Shaping a minibinder against a bacterial pleckstrin homology domain

The target is a pleckstrin homology domain-containing protein from a bacterium of the Terrabacteria group, and the sequence here may be just one domain of it.

Target sequence: MAYIKFKELSKYFDFKLQVKPEELPSYVEEYVEDCEEILIGYKNSKDYVVFTDKKMILFDRDTLAVYYKKIHIFPYRSISSSAINFKPGKVELLFSFDSGYQLHINFVDMNHEKKEVIKQVYKMMMKTTI

Starting minibinder, 91 residues: EKVKGYDYLAELSKKYGVAFHLVVEGEGPELDFGSEDDATLKIIILDPKKDSYEEAVLKVKMAPLKDYKNFTEILSDAIDLAEKYLEERSQ

Backbone model:
């Protein structure tokens, strides 16, 4: 039986813009280990998701309280199950973590080349979880 | 001293039968994540047998990281706190 212990972390995110590692905000490096490589990021109007060789970092700003900031750190080792779904112009990633956290991430406005990038990131994530 | 990372957390998870979630929380007047805001690195400890979570909490200043060389050291100290908490809890 699937168990969602903390439903406030069952979130949906839409990301449109692919962001190269060098184009990410300088604060992203503060959450990355010395031997850890930033692979790529994605953004919308206020949030970022960043994929490294070891973890996914989700920079989540509260829209109602601009002073509140949350940065979720999801080591790939904590993924218990996942799915990737390719649709016209879109890629969906679904994750369940061993803690019971669940994420649904939509990448929108994705052409073939951008979908291929997400596919390669996903393959790397799955190789690391094993 | 030995630096602890995600592999060590996985070992703790197996040893104590719990799961971990890592979150950095900050509050401040700046709109970005890299200001001089006070921040809290939490290792949330999730026990499948409980209806609430527990926290090992390390307060840091995220920018500048004056007390730490890098995120690796911050993470390692937070893991030490989580381990100490789990050891005391198990008594």
């Amino acid at each position: 039986m699937a168990y969602i212990k903390f439903k406030e972390l069952s979130k949906y995110f839409d990301f449109k813009l692919q962001v190269k590692p060098e184009e990410l905000p300088s604060y992203v490096e503060e959450y990355v280990e010395d031997c850890e490589e930033i692979l790529i990021g994605y953004k919308n109007s206020k949030d970022y998701v960043v994929f490294t060789d070891k973890k996914m970092i989700l920079f989540d700003r509260d829209t109602l309280a601009v002073y509140y900031k949350k940065i979720h750190i999801f080591p790939y080792r904590s993924i218990s199950s996942s799915a990737i779904n390719f649709k016209p112009g879109k890629v969906e990633l679904l994750f369940s973590f061993d803690s019971g956290y669940q994420l649904h991430i939509n990448f929108v406005d994705m052409n073939h080349e951008k979908k291929e990038v997400i596919k390669q990131v996903y393959k790397m994530m799955m190789k690391t979880t094993i | 001293e030995k630096v602890k990372g995600y592999d060590y957390l996985a070992e703790l998870s197996k040893k104590y039968g719990v799961a971990f979630h890592l979150v950095v929380e900050g509050e401040g007047p700046e709109l970005d994540f890299g200001s001089e805001d006070d921040a809290t690195l939490k290792i949330i400890i999730l026990d499948p047998k409980k209806d609430s979570y527990e926290e090992a909490v390390l307060k840091v200043k995220m920018a500048p990281l004056k007390d730490y060389k890098n995120f690796t050291e911050i993470l390692s100290d937070a893991i030490d706190l989580a381990e100490k908490y789990l050891e005391e809890r198990s008594q």

The site centres on the target strand running from K69 to P75, with Y27, Y31, R77 and Y101 nearby. The binder's first strand pairs with it backbone to backbone, while two helices and a long loop add contacts around it. Every structure and outcome here is computed, and none has been measured. Each trial alters the current lead, the best design so far, and is judged against it.

1. Q: Following D37→N, how does the binder compare with the starting design? A: It is predicted to bind comparably, so the lead stays put. D37, in a binder loop, forms a salt bridge with target K69. Neutral asparagine has no lasting contact, though binder L31 now rests against K69. The salt bridge appears dispensable.

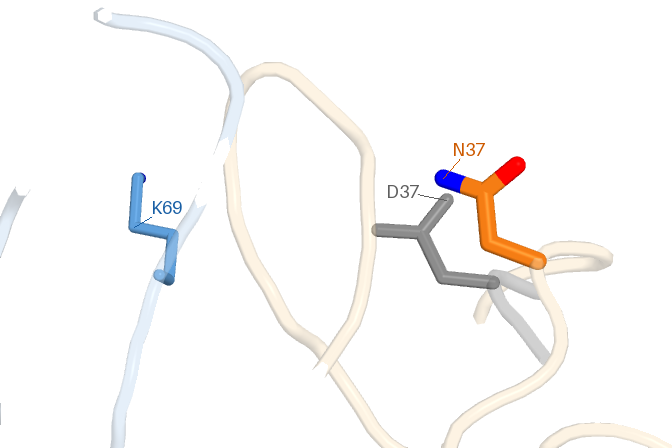
D37→N beside target K69, with the old side chain in gray, the new one in orange and target residues in blue. Throughout, dashed lines are the polar contacts of just the one model drawn; the text follows the consensus of the predictions, so the two can differ.

2. Q: Does F20→V favour or disfavour binding? A: It strongly disfavours predicted binding and is discarded. F20, on the binder's first strand, only grazes target D98 and S99, yet with valine no reliable pose emerges. Such faint contacts don't explain the loss. Perhaps the large ring supports the binder's own fold and holds the pairing strand in place.

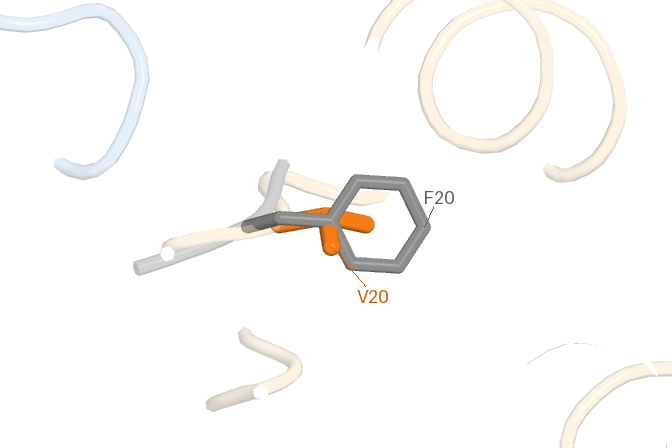
F20→V, with the variant laid onto the earlier pose and no target residue near enough to draw.

3. Q: Would you keep the L9→M variant or drop it? A: Keep it; predicted binding improves, making it the current lead. In the binder's first helix, L9 has no consistent contact with the target, while methionine just brushes target P75. Its longer, flexible side chain may fit this nonpolar spot better, though so light a touch is thin evidence.

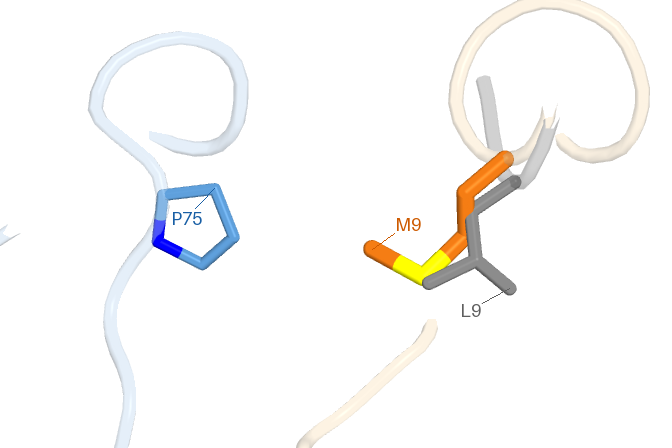
L9→M next to target P75.

4. Q: How does the binder compare with the current lead after F33→Y? A: Modelled binding is about the same, and phenylalanine stays. This binder loop residue lies against target Y27, F59, D60, R61, K69 and I71. Tyrosine keeps most of that packing, trading the packing on D60 and R61 for a hydrogen bond to the R61 backbone. An extra hydrogen bond need not bring a net gain.

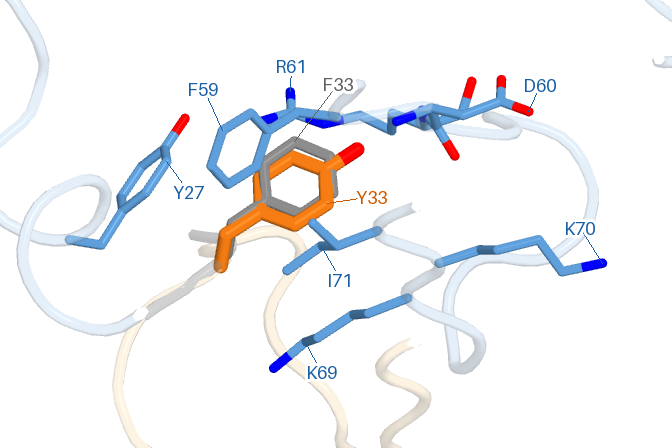
F33→Y among target Y27, F59, D60, R61, K69, K70 and I71.

5. Q: Is Y53→H favourable or unfavourable? A: It is unfavourable for predicted binding, so tyrosine remains. Neither residue holds a steady target contact from this binder loop, and the only new contact is binder P29 against target Y67. The contacts leave this result unexplained.

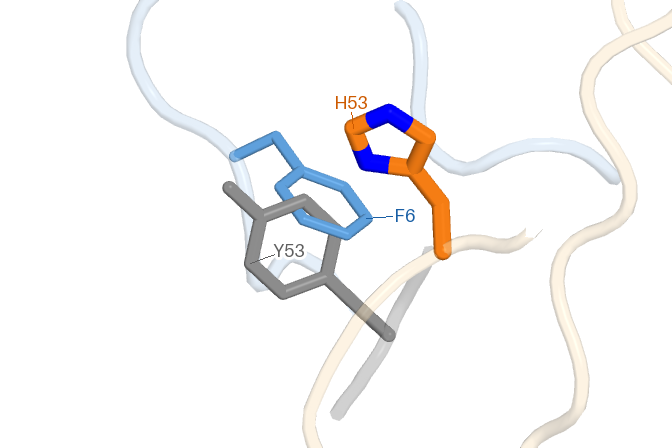
Y53→H near target F6, with the old binder laid onto the new pose.

6. Q: Should L22→M be kept or dropped? A: Drop it; computed binding suffers. L22, on the binder's pairing strand, packs against target I73 and shares a backbone hydrogen bond with it. Methionine preserves both and reaches target P75 too. However, binder M62 leaves target Y31, and binder N70 and T72 lose their hydrogen bonds to target D34. The longer side chain may unsettle the surrounding fit.

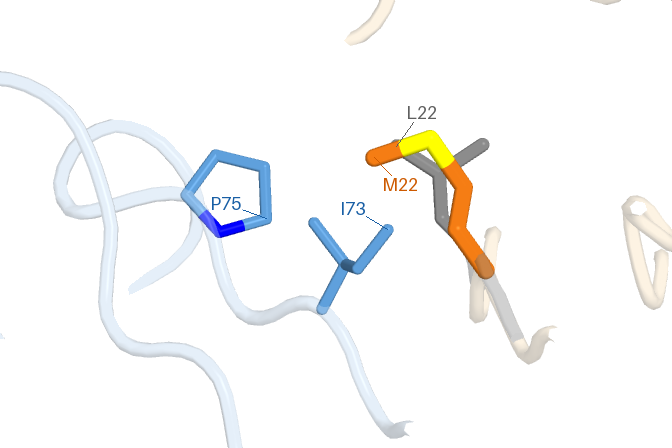
L22→M beside target I73 and P75.

7. Q: With E27→L, how does the binder measure up to the current lead? A: It is predicted to bind better and takes over as lead. In the loop after the binder's first strand, E27 hydrogen-bonds to target Y68 and rests against it. Leucine gives up the bond but packs against both Y67 and Y68, whose rings plausibly suit a nonpolar neighbour. The pose also shifts, with binder F33 moving from target Y27 and F59 to target E30, so the gain may not be purely local.

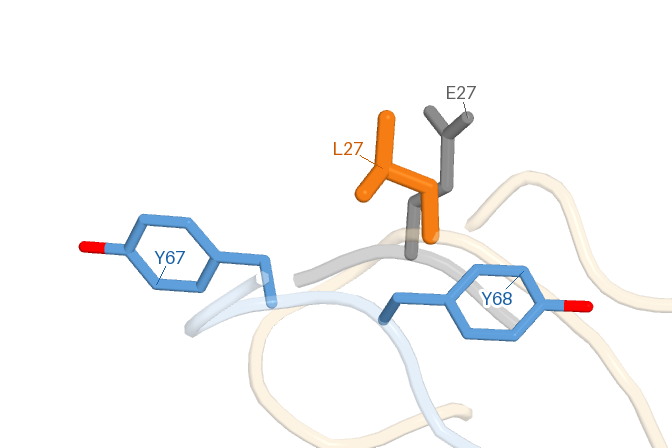
E27→L with target Y67 and Y68.

8. Q: Do D38→P and A39→G together favour or disfavour binding? A: They favour it in the prediction, and both enter the lead. Neither original loop residue has a stable target contact. P38 now makes a backbone hydrogen bond to target Y31, G39 stays clear, and binder F33 returns to target Y27, F59 and K69. Rigid proline beside flexible glycine may help the loop turn, but neither change can be credited alone.

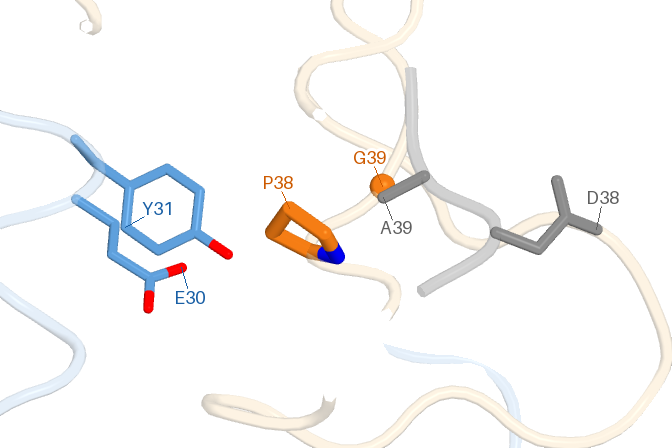
D38→P and A39→G near target E30 and Y31, with the old binder laid onto the new pose.

9. Q: Would you keep or drop D32→S? A: Keep it; modelled binding improves, giving a new lead. In the binder's long loop, D32 only skims target K69, and serine skims target E30 instead. Binder H21 gains packing on target H72, binder E30 meets target Y27, and binder F33 swings back to target E30. Removing a negative charge may make it easier for the loop to sit near that target glutamate.

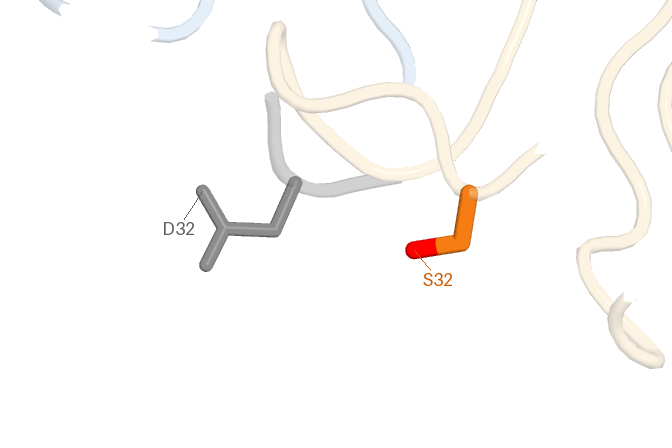
D32→S, with the old binder laid onto the new pose and no target residue within drawing range.

10. Q: Following Y53→M, where does the binder stand against the current lead? A: It is expected to bind worse, so the lead is unchanged. By now, binder Y53 lies against target F6, E8 and L9. Methionine keeps F6 and L9 but misses E8, and the binder's second helix loses contacts with target V32, E33 and D34. Tyrosine's broad ring may cover this patch better than a flexible chain.

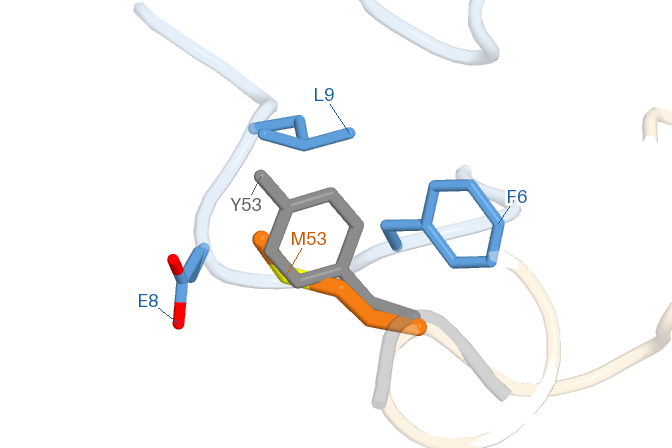
Y53→M against target F6, E8 and L9.

11. Q: Does the pair H21→F and P29→K help or hinder binding? A: It greatly hinders predicted binding, and neither change is adopted. On the binder's pairing strand, H21 hydrogen-bonds to target H72 and nestles against H72, F74 and Y101. Phenylalanine, with no ring nitrogen to make that bond, retains only F74 and Y101. In the loop, K29 gains a backbone hydrogen bond to target K69 but gives up proline's rigidity. Losing H72 is a plausible cause, though the two changes aren't tested apart.

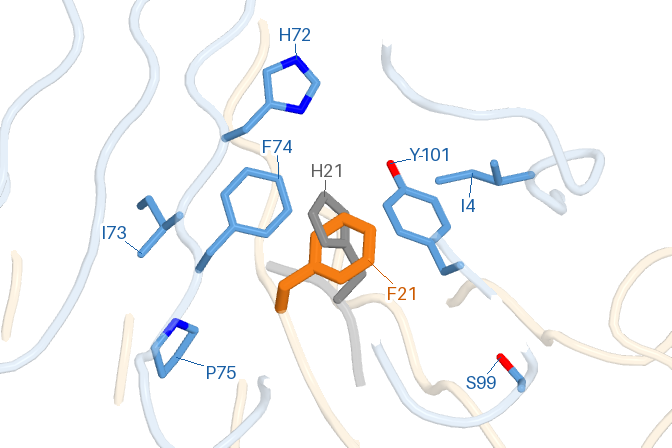
H21→F among target I4, H72, I73, F74, P75, S99 and Y101.

12. Q: Is L75→A one to keep or to drop? A: Drop it; predicted binding weakens. L75, in the binder's second helix, leans on target E33, and alanine is too short to hold that contact. Binder F71 also loses target V32, and binder T72 its bond to the target D34 backbone. Leucine's bulk probably helps seat this helix, since even a glutamate offers a nonpolar stem to pack against.

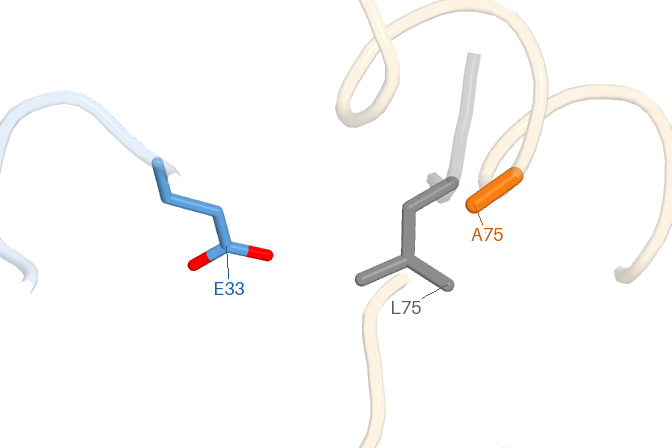
L75→A opposite target E33.

13. Q: How does L22→M compare when made on the present lead? A: It is predicted to bind far worse, and leucine stays. Methionine again keeps the contacts with target I73 and adds P75, while binder L75 comes away from target E33. These small differences don't account for so large a drop, but both attempts suggest that leucine's shape suits this strand position better.

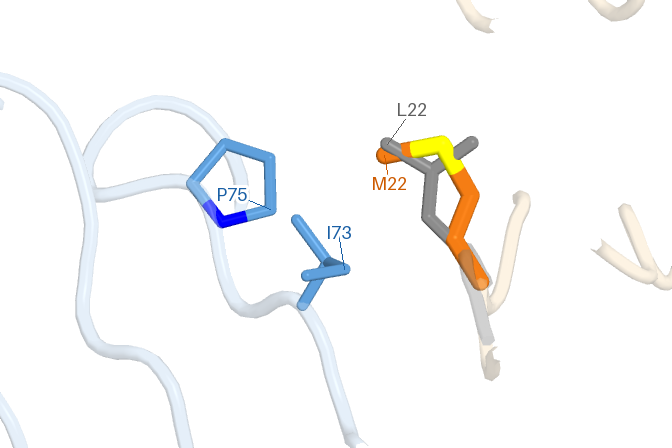
L22→M on the later lead, beside target I73 and P75.

14. Q: Does L27→V work for or against binding? A: Against it, by the prediction, so it is set aside. In the current lead, binder L27 rests on target Y68. Valine touches both Y67 and Y68, but the binder's second helix loses contacts with target V32, E33 and D34. Touching an additional tyrosine evidently doesn't guarantee a better overall fit.

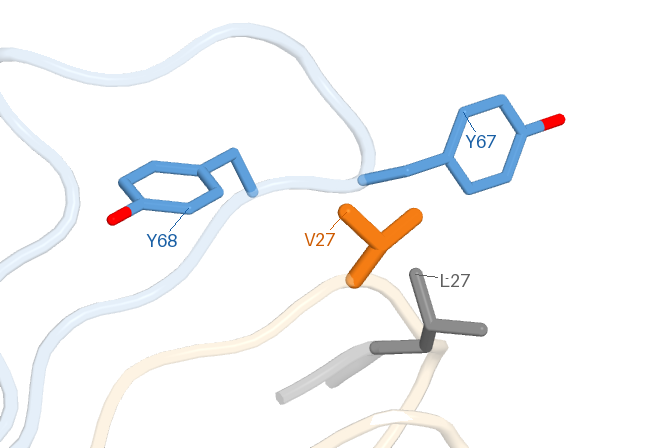
L27→V beside target Y67 and Y68.

15. Q: Would you keep L27→I or drop it? A: Drop it; computed binding declines. Isoleucine sits on target Y68 just as leucine does, yet binder F71 and L75 let go of target V32 and E33. Both isoleucine and valine branch right next to the backbone, which may constrain this loop in a way leucine doesn't.

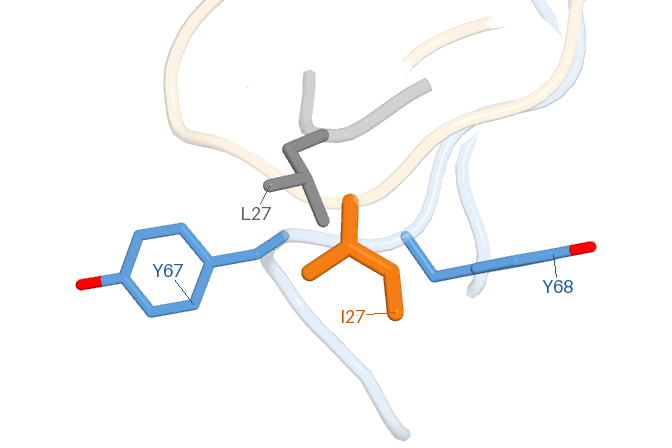
L27→I beside target Y67 and Y68.

16. Q: After S52→D, how does the binder compare with the current lead? A: It is predicted to bind worse, and serine is retained. Either residue makes only glancing contact with target F6 from this binder loop. With aspartate, neighbouring Y53 loses target E8, and binder L75 loses target E33. The added negative charge may be unwelcome near E8.

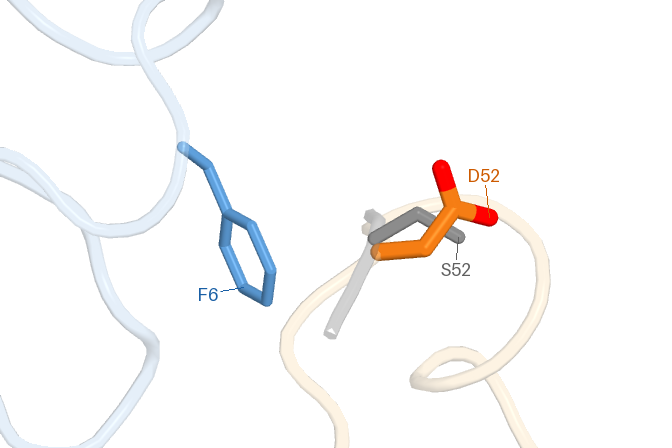
S52→D near target F6.

17. Q: Do E25→S and Y53→F favour or disfavour binding? A: Together they disfavour predicted binding, and neither is carried forward. E25, on the binder's pairing strand, packs against target K70 and forms a salt bridge with it, whereas serine only brushes target Y68, K69 and K70. F53 keeps tyrosine's contacts with target F6, E8 and L9. The lost salt bridge is the more visible suspect, but the missing tyrosine hydroxyl could also matter.

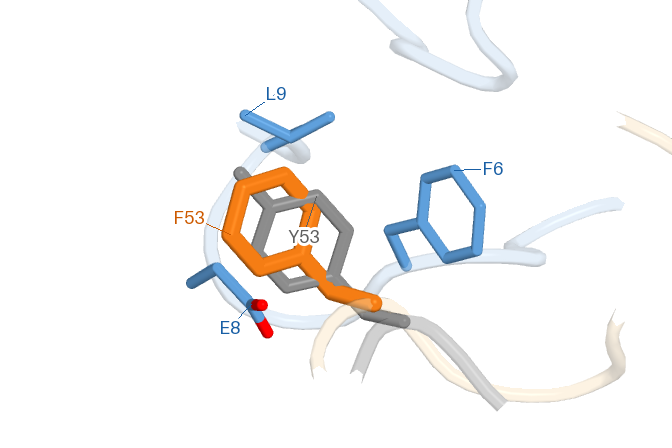
Y53→F against target F6, E8 and L9.

The best design overall comes from trial 9 and carries L9→M, E27→L, D38→P, A39→G and D32→S. It is predicted to bind far better than the starting design, with a confidently modelled interface.

Final sequence: EKVKGYDYMAELSKKYGVAFHLVVEGLGPELSFGSEDPGTLKIIILDPKKDSYEEAVLKVKMAPLKDYKNFTEILSDAIDLAEKYLEERSQ

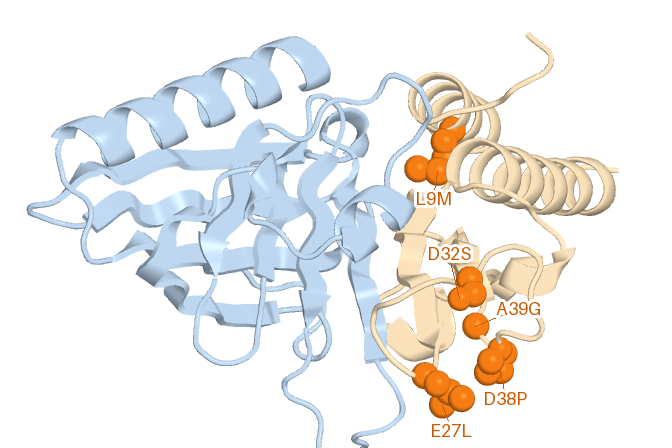
The final complex, with the target in pale blue, the binder in pale orange and side chains that differ from the start as orange spheres.

So what does this target want? The predictions favour a binder strand whose backbone pairs with target K69, I71 and I73 through binder G26, V24 and L22. Along it, they favour leucine at 22 and phenylalanine at 20, despite how little F20 touches the target. Histidine at 21, bonded to target H72, and glutamate at 25, paired with target K70, look worth preserving, although each was replaced only alongside another change.

Around that strand, the predictions favour methionine at binder position 9 near target P75, leucine at 27 on target Y68, tyrosine at 53 over target F6, E8 and L9, and leucine at 75 against target E33. The long loop fares better with a small, neutral serine at 32 and the proline–glycine pair at 38 and 39. Binder Y6, D7 and F71, never varied, add contacts with target K55, R77 and Y31 respectively.

The predictions argue against shrinking binder positions 20 or 75 to valine and alanine respectively, and against methionine at 22, valine or isoleucine at 27, aspartate at 52, and histidine or methionine at 53. Across this site they tend to favour side chains that leave the neighbouring contacts intact over ones that simply reach more of the target.